The target is RelE, an mRNA interferase from Acetobacter, and the sequence shown may be a single domain of it. Its binding site combines a nonpolar patch on neighbouring strands with loops and helices that carry charged side chains. The binder is a nanobody of 121 residues.

Target sequence: MTSKNEYGIEFSVSAKKEWDKLSGDIKKQFKKKLEKLRFDPYAAPRLRGDLHGLFKVKLRSSGFRMIYQVIDDEIVILILGVGKRNNDDIYTSMKTRI

Starting nanobody: EVQLVESGGGTVQPGGSLRLSCEVSGTTLIPVGTGWDRQAPGKQRELVATIYRDGVTNYADSVKGRFAISRDKDKNTVYLEMNNLKPEDTAVYYCDVLEVSRVTGALLRSWGQGTQVTVSS

Backbone model:
Amino acid sequence: MTSKNEYGIEFSVSAKKEWDKLSGDIKKQFKKKLEKLRFDPYAAPRLRGDLHGLFKVKLRSSGFRMIYQVIDDEIVILILGVGKRNNDDIYTSMKTRI
Amino acid sequence: EVQLVESGGGTVQPGGSLRLSCEVSGTTLIPVGTGWDRQAPGKQRELVATIYRDGVTNYADSVKGRFAISRDKDKNTVYLEMNNLKPEDTAVYYCDVLEVSRVTGALLRSWGQGTQVTVSS
């Protein structure tokens, strides 16, 4: 009855560009984190404030961060941003509609 | 473009109940969460309750235990059940939605026009 789904990893266009700029060492560190998250994508903390509901993964030693959303009905982790920036820099593309 | 249609506001006595509804349509992006904010006269807008894409809910401390947010996916509608209402709950209540572009990763936040809730004897 209980089963664990292995989530697929998908990048937005902007996140893929950011990912491709990362060093191999940083990519390897994120891949280790993602190996665990693919079976438990809700283990990472959610963001606070205006971006609450999105998830954050940090590489503690390097200061790199990755932001993602979970698309459960497609069993996908959608990577929205990755970089060595504070949370505000990664998330500054938000628009507000009245 | 997303459209948010709020309903269910009104005037009730202290201790009364109301149910707010927000019908969400026109979504072409991936919803992250839908929720309710409120703004009382002379006060800052505050987040009241949110239901995320995965069904997890979050509440402001001031309403925890009294308000309940829920979703009917078939009707694309989010509800706020407000019980044991107090005069300090008097405010304009706004439905809000946060969406993300699957392609670009861009975020978009939208609010409705608001519905008045008044709690007075």

All structures and binding outcomes here are predicted by computer, and none is measured. Numbering runs sequentially along each chain and follows no antibody scheme.

In the starting complex, the nanobody's CDR1 loop rests on the target's Gly53 and Leu54, while CDR2 reaches Tyr42, Arg46, His52 and Asp73. CDR3 spans the target's Glu10, Leu78 and Leu80 and the stretch from Met94 to Arg97. Every edit is made in the nanobody, and each candidate is built on the running best and compared with it.

## Candidate 1: position 106

If you put glycine in place of Ala106 in CDR3, predicted binding goes up. The alanine has no steady contact, whereas glycine brushes the target's Met94 and Arg97. Next door, the binder's Leu107 gains a backbone hydrogen bond with target Met94 and packing against Lys95, so the benefit may come from how the loop settles. This candidate becomes the running best.

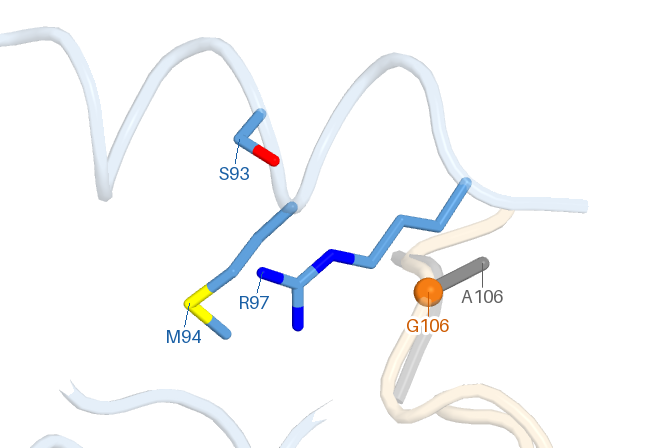
Glycine in place of Ala106 near target Ser93, Met94 and Arg97, with the old side chain gray, the new one orange and target residues blue. In every panel, a dashed line is a polar contact in that particular model; some don't hold up in repeat predictions, and the text doesn't count them.

## Candidate 2: position 106

With tyrosine in place of Gly106, modelled binding parallels the running best. Light contact with the target's Met94 and Arg97 gives way to light contact with Ser93. There is apparently room for a ring but little for it to grip, and small size alone cannot explain glycine's advantage over alanine. Glycine stays.

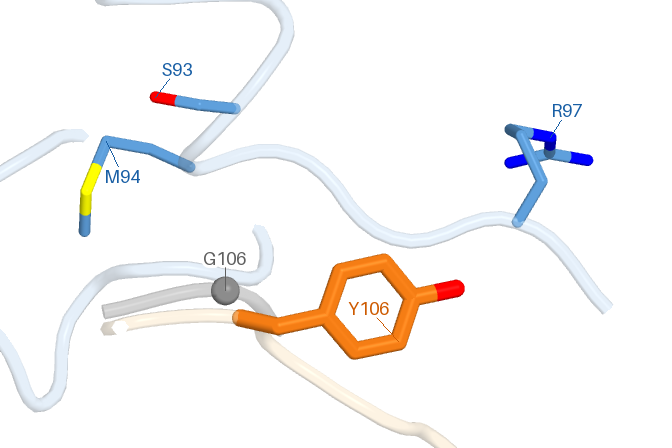
Tyrosine in place of Gly106, with target Ser93, Met94 and Arg97.

## Candidate 3: positions 31 and 52

The model suggests that isoleucine in place of Pro31 in CDR1, with phenylalanine in place of Tyr52 in CDR2, leaves affinity higher than before. Isoleucine grazes the target's Gln69 as proline does, and phenylalanine keeps tyrosine's packing on target His52 and Gly53. The binder's Arg109 loses a hydrogen bond to the backbone of target Asp50. These contacts do not explain the gain, and neither edit can be credited alone. Both are carried forward.

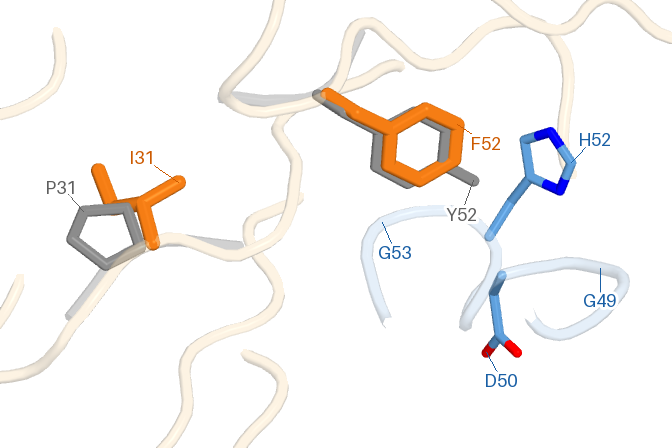
Isoleucine in place of Pro31 and phenylalanine in place of Tyr52, with target Asp50, His52 and Gly53.

## Candidate 4: position 32

With isoleucine in place of Val32 in CDR1, predicted engagement remains steady. Both branched, nonpolar side chains lie against the target's Gly53 and Leu54, and the extra carbon finds no new partner. Valine is kept.

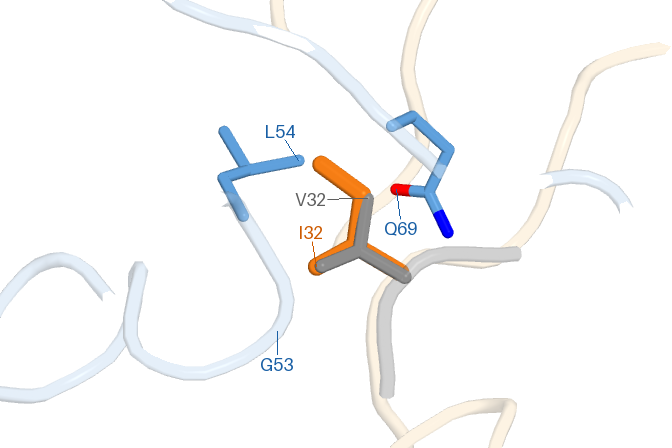
Isoleucine in place of Val32, with target Gly53, Leu54 and Gln69.

## Candidate 5: position 52

Our calculations indicate that glutamate in place of Phe52 disfavors complex formation. Glutamate forms a salt bridge with the target's Arg46 and a hydrogen bond to the backbone of Gly53, but gives up the packing on target His52. Elsewhere, the binder's Thr50, Leu98 and Leu107 gain packing and Arg109 loses some. The polar bonds probably fail to repay the lost ring and the cost of stripping water from a charge. Phenylalanine stays.

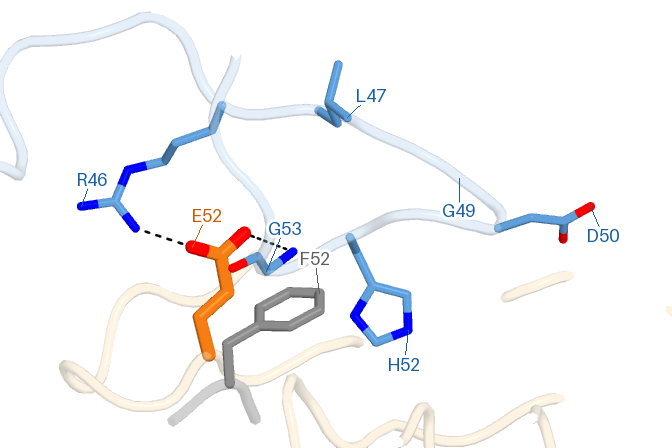
Glutamate in place of Phe52, with target Arg46, His52 and Gly53.

## Candidate 6: position 52

If you put asparagine in place of Phe52, predicted binding goes down sharply. The model finds no reliable placement for the nanobody, so there are no new contacts to read. A small amide is presumably a poor substitute for a ring lying across the target's His52 and Gly53. The edit is dropped.

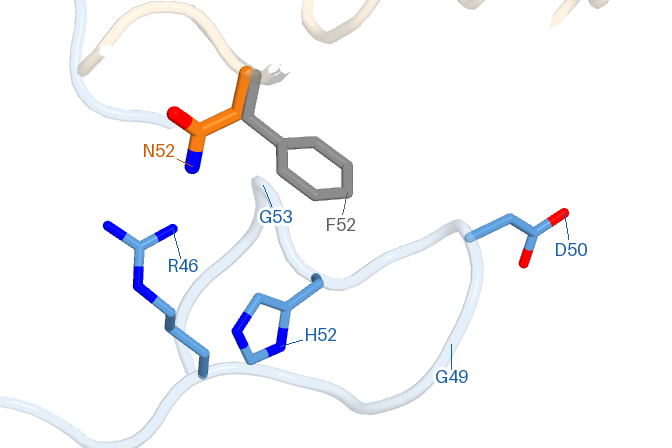
Asparagine in place of Phe52, overlaid on the earlier pose near target Arg46, His52 and Gly53.

## Candidate 7: positions 102 and 103

With valine in place of Arg102 and alanine in place of Val103, both in CDR3, computed binding falls far short of the running best. No convincing complex emerges. Arg102 normally packs on the target's Glu10 and Leu78 and forms salt bridges with Glu10 and Glu74, while Val103 bonds backbone to backbone with target Val13. Losing the salt bridges is a plausible cause, but the edits cannot be separated. Neither is kept.

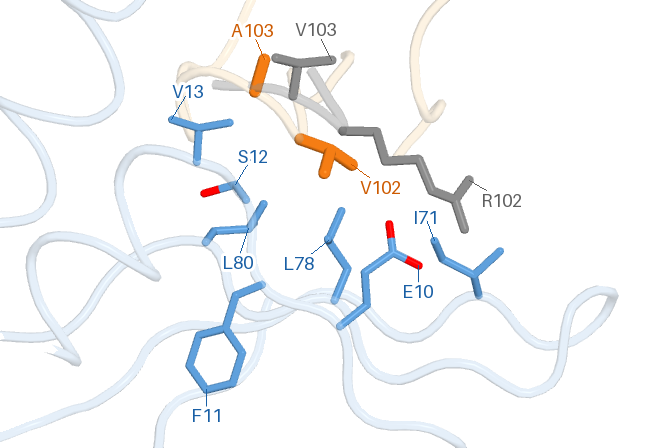
Valine in place of Arg102 and alanine in place of Val103, overlaid on the earlier pose near target Glu10, Val13 and Leu78.

## Candidate 8: positions 98 and 107

The model suggests that lysine in place of Leu98 and phenylalanine in place of Leu107, both in CDR3, leave affinity lower than before. Leu98 only skims the target's Asp50 and Leu51, and lysine packs on Asp50 without forming a salt bridge. Phenylalanine keeps the backbone bond with target Met94 but trades packing on that residue for Asp50, Leu51 and Lys95. An unpaired charge or the lost methionine packing could be responsible. Both leucines stay.

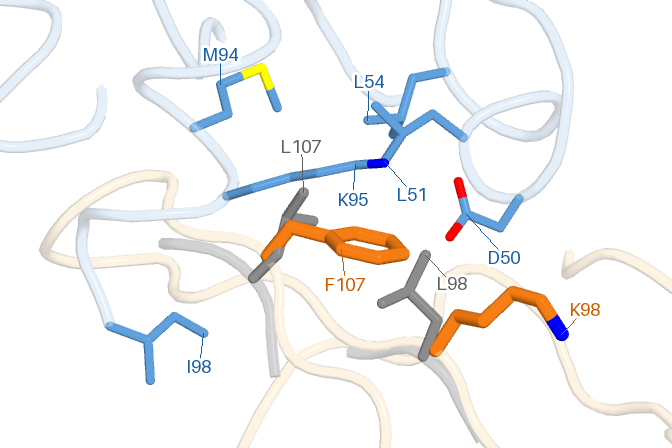
Lysine in place of Leu98 and phenylalanine in place of Leu107, with target Asp50, Leu51, Met94 and Lys95.

## Candidate 9: positions 52 and 98

With tryptophan in place of Phe52 and asparagine in place of Leu98, predicted engagement fades. The larger ring still covers the target's Gly53 but leaves His52 for Arg46. Asparagine packs on target Leu51 and His52 and hydrogen-bonds to the Leu51 backbone. Meanwhile the binder's Val32 moves from target Gly53 and Leu54 to His52 and Gln69, and its Val56 loses target Arg46. The pair seems to rearrange this patch into a poorer fit, and is set aside.

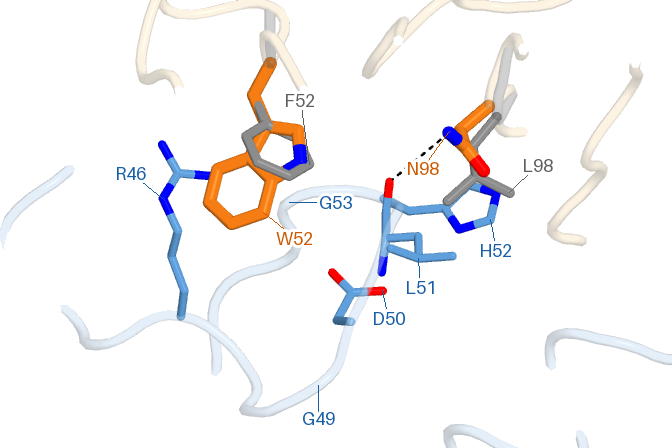
Tryptophan in place of Phe52 and asparagine in place of Leu98, with target Arg46, Leu51, His52 and Gly53.

## Candidate 10: position 30

Our calculations indicate that glutamate in place of Ile30 in CDR1 strongly disfavors complex formation. Isoleucine packs on the target's Ile71, whereas glutamate holds no lasting contact, and the nanobody shifts on the target. A charge is ill suited to a hydrophobic partner, and this small contact may help position the whole binder. Isoleucine stays.

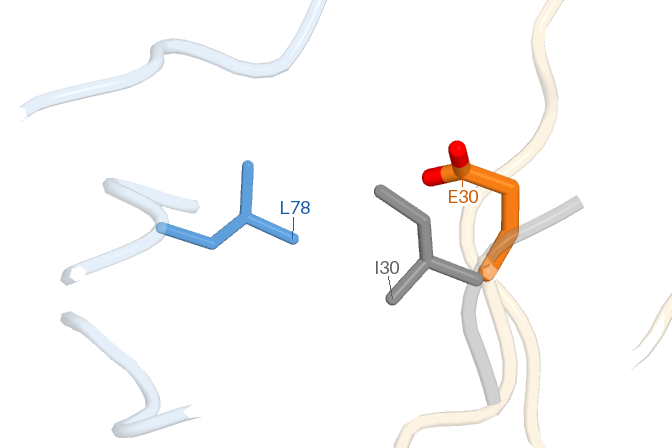
Glutamate in place of Ile30, with target Leu78 and the earlier binder overlaid on the new pose.

## Candidate 11: positions 98 and 105

If you put phenylalanine in place of Leu98 and glutamine in place of Gly105 in CDR3, predicted binding drops steeply. The model cannot place this candidate with confidence. Gly105 lightly touches the target's Ser12, Leu80, Met94 and Arg97, so a long side chain there could be crowded, though the new ring at 98 may also be responsible. Both edits are dropped.

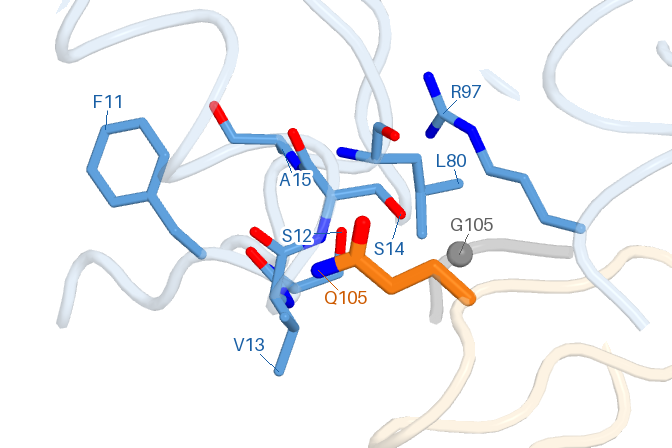
Glutamine in place of Gly105, overlaid on the earlier pose near target Ser12, Leu80 and Arg97.

## Candidate 12: position 54

With tyrosine in place of Asp54 in CDR2, modelled binding underperforms the running best by a wide margin. No dependable pose is found. Aspartate packs on the target's Tyr42 and forms a salt bridge with Arg46. Tyrosine removes the charge and adds bulk, and either change could upset the fit. Aspartate stays.

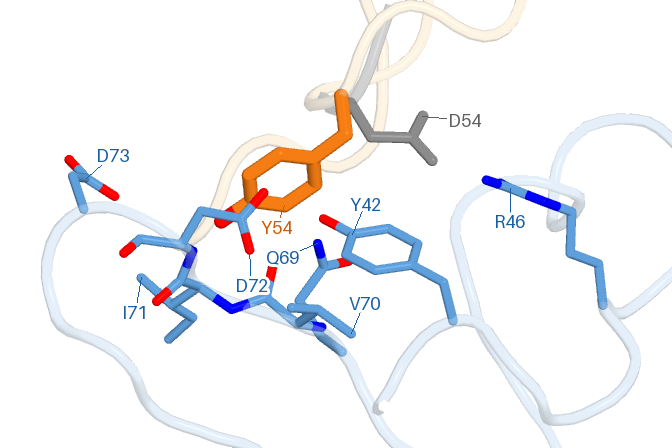
Tyrosine in place of Asp54, overlaid on the earlier pose near target Tyr42 and Arg46.

## Candidate 13: position 32

The model suggests that histidine in place of Val32 leaves affinity lower than before. Histidine keeps the packing on the target's Gly53 and Leu54, adds Leu51, and hydrogen-bonds to Gln69 and the Asp50 backbone. The added contacts do not account for the decline. Since valine and isoleucine perform alike, this spot may prefer nonpolar carbon to a polar ring that must shed its water. Valine stays.

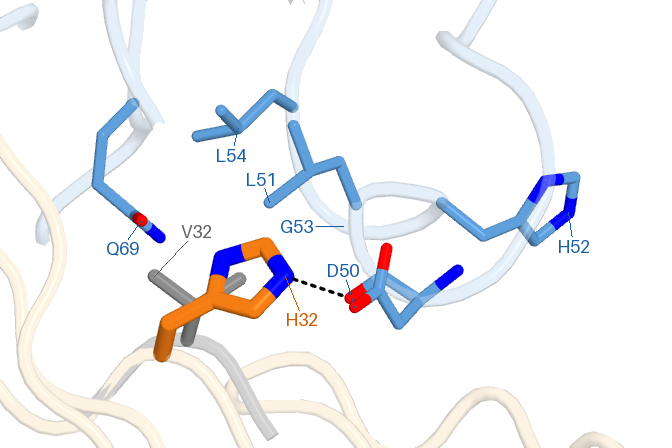
Histidine in place of Val32, with target Asp50, Leu51, Gly53, Leu54 and Gln69.

## Candidate 14: position 52

With histidine in place of Phe52, predicted engagement fades markedly. The new ring packs on the target's Gly53 and Phe55 and bonds to the Gly53 backbone, but leaves target His52. As with glutamate, the binder's Thr50, Leu98 and Leu107 gain packing, and here Arg109 loses its salt bridge with target Asp50. Aromaticity alone seems insufficient, and a less polar ring resting on target His52 looks preferable. Phenylalanine stays.

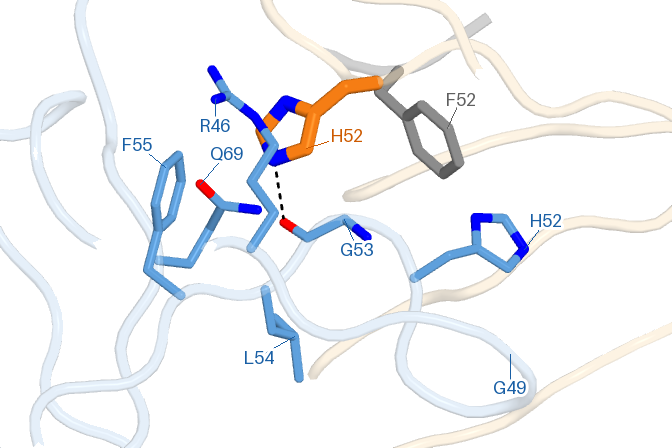
Histidine in place of Phe52, with target His52, Gly53 and Phe55.

## Candidate 15: positions 98 and 102

Our calculations indicate that valine in place of Leu98, with tyrosine in place of Arg102, heavily disfavors complex formation. The nanobody's placement becomes uncertain. Tyrosine cannot reproduce arginine's salt bridges with the target's Glu10 and Glu74. That looks a greater loss than shortening the loosely engaged Leu98, though the pair cannot prove it. Neither edit is kept.

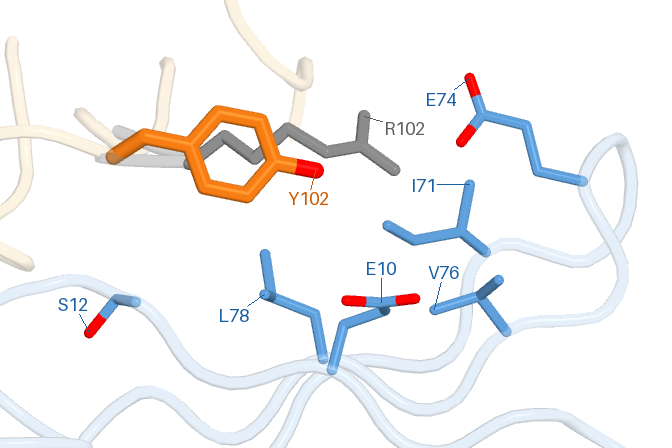
Tyrosine in place of Arg102, with target Glu10, Glu74 and Leu78.

## Candidate 16: position 105

If you put phenylalanine in place of Gly105, predicted binding goes down sharply. No trustworthy pose results, and this time a single edit is responsible. The space among the target's Ser12, Leu80, Met94 and Arg97 probably cannot hold a ring, which fits the crowding suspected for glutamine. The edit is dropped.

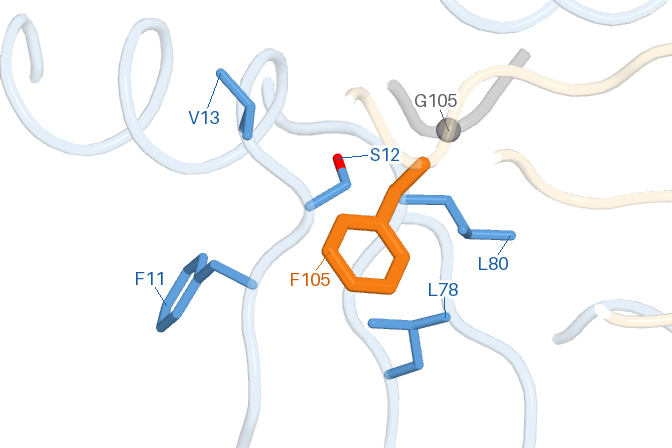
Phenylalanine in place of Gly105, with target Ser12, Val13, Leu78 and Leu80.

## Candidate 17: position 102

With histidine in place of Arg102, computed binding underperforms the running best. The salt bridges with the target's Glu10 and Glu74 disappear, leaving only glancing contact with Ser12, Val13 and Leu78. Histidine is shorter and mostly uncharged at neutral pH, so this isolated edit suggests that arginine's reach and charge matter. Arginine stays.

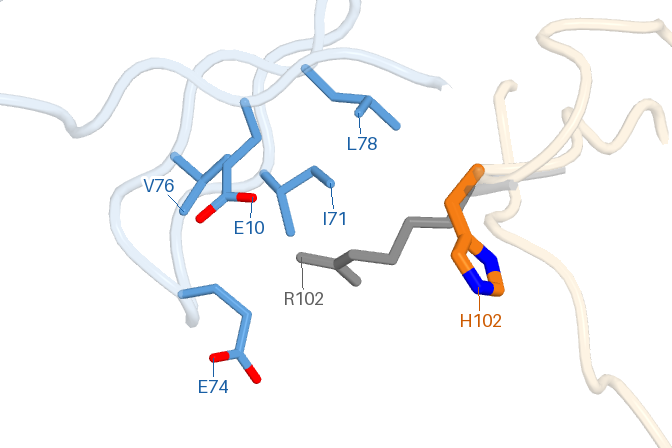
Histidine in place of Arg102, with target Glu10, Glu74 and Leu78.

## Candidate 18: position 105

The model suggests that serine in place of Gly105 leaves affinity higher than before. Where glycine makes only faint contact, serine hydrogen-bonds to the target's Ser12 and to the backbone of Leu80, and also packs on Leu80. It appears small enough to fit where phenylalanine does not, and its hydroxyl finds partners within reach. This candidate becomes the running best.

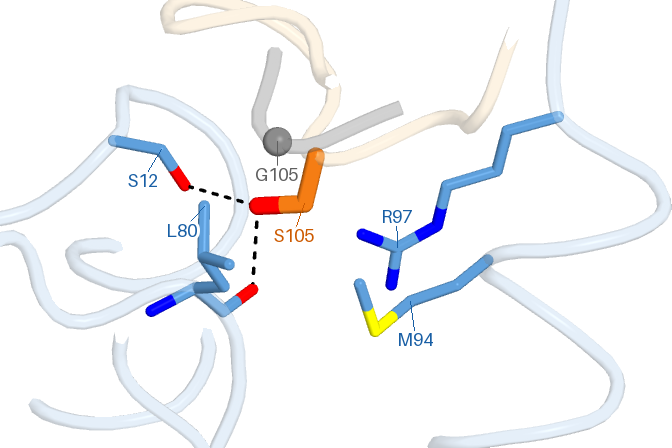
Serine in place of Gly105, with target Ser12, Leu80, Met94 and Arg97.

## Candidate 19: positions 100 and 106

With leucine in place of Val100 and alanine in place of Gly106, both in CDR3, predicted engagement fades. Leucine packs on the target's Leu80 just as valine does. Alanine still grazes target Met94 but no longer Arg97, and the binder's Ile30 loses its packing on target Ile71. The result agrees with the earlier preference for glycine over alanine, although leucine may contribute. Neither edit is kept.

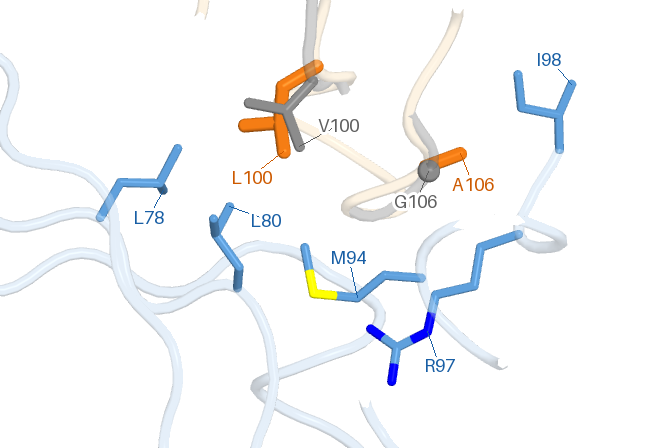
Leucine in place of Val100 and alanine in place of Gly106, with target Leu80, Met94 and Arg97.

## What the predictions favor

The best design overall is candidate 18, which carries Ile31, Phe52, Ser105 and Gly106. Its modelled interface is confident, and its predicted binding is far better than that of the starting nanobody.

Final nanobody: EVQLVESGGGTVQPGGSLRLSCEVSGTTLIIVGTGWDRQAPGKQRELVATIFRDGVTNYADSVKGRFAISRDKDKNTVYLEMNNLKPEDTAVYYCDVLEVSRVTSGLLRSWGQGTQVTVSS

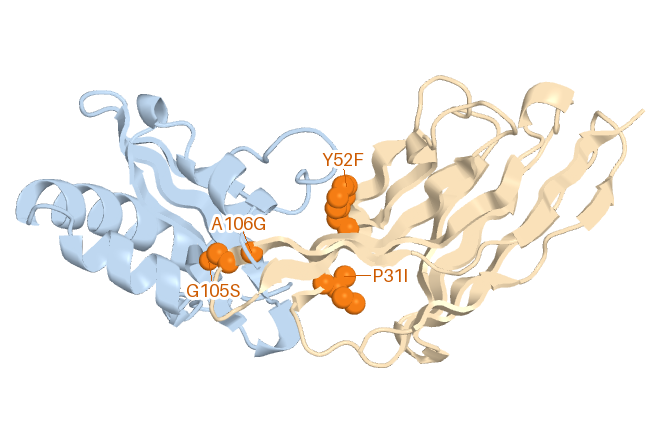
The whole final complex, with the target pale blue, the binder pale orange and side chains that differ from the start as orange spheres.

In CDR1 and CDR2, the predictions favor nonpolar packing alongside matched charges. That means isoleucine at binder position 30 against the target's Ile71, valine or isoleucine at 32 against Gly53 and Leu54, and phenylalanine at 52 across His52 and Gly53. Aspartate at 54 pairs with target Arg46. The binder's Arg53 also pairs with target Asp73, though no candidate tests it.

In CDR3, they favor arginine at 102 for the target's Glu10 and Glu74, and a small hydrogen-bonding serine at 105 for Ser12 and Leu80. Position 106 prefers glycine to alanine but tolerates tyrosine. The binder's Val100 and Leu107 supply hydrophobic packing, its Arg109 pairs with target Asp50, and backbone hydrogen bonds fasten the loop to target Val13, Ser14 and Met94. Leucine is the cautious choice at 98, where every alternative comes with a second edit.

The predictions disfavor polar replacements at binder positions 30, 32 and 52, bulk at 105, and loss of the charges at 54 and 102. On this target, new hydrogen bonds appear to pay when they fill an available space and leave the existing nonpolar packing and salt bridges intact.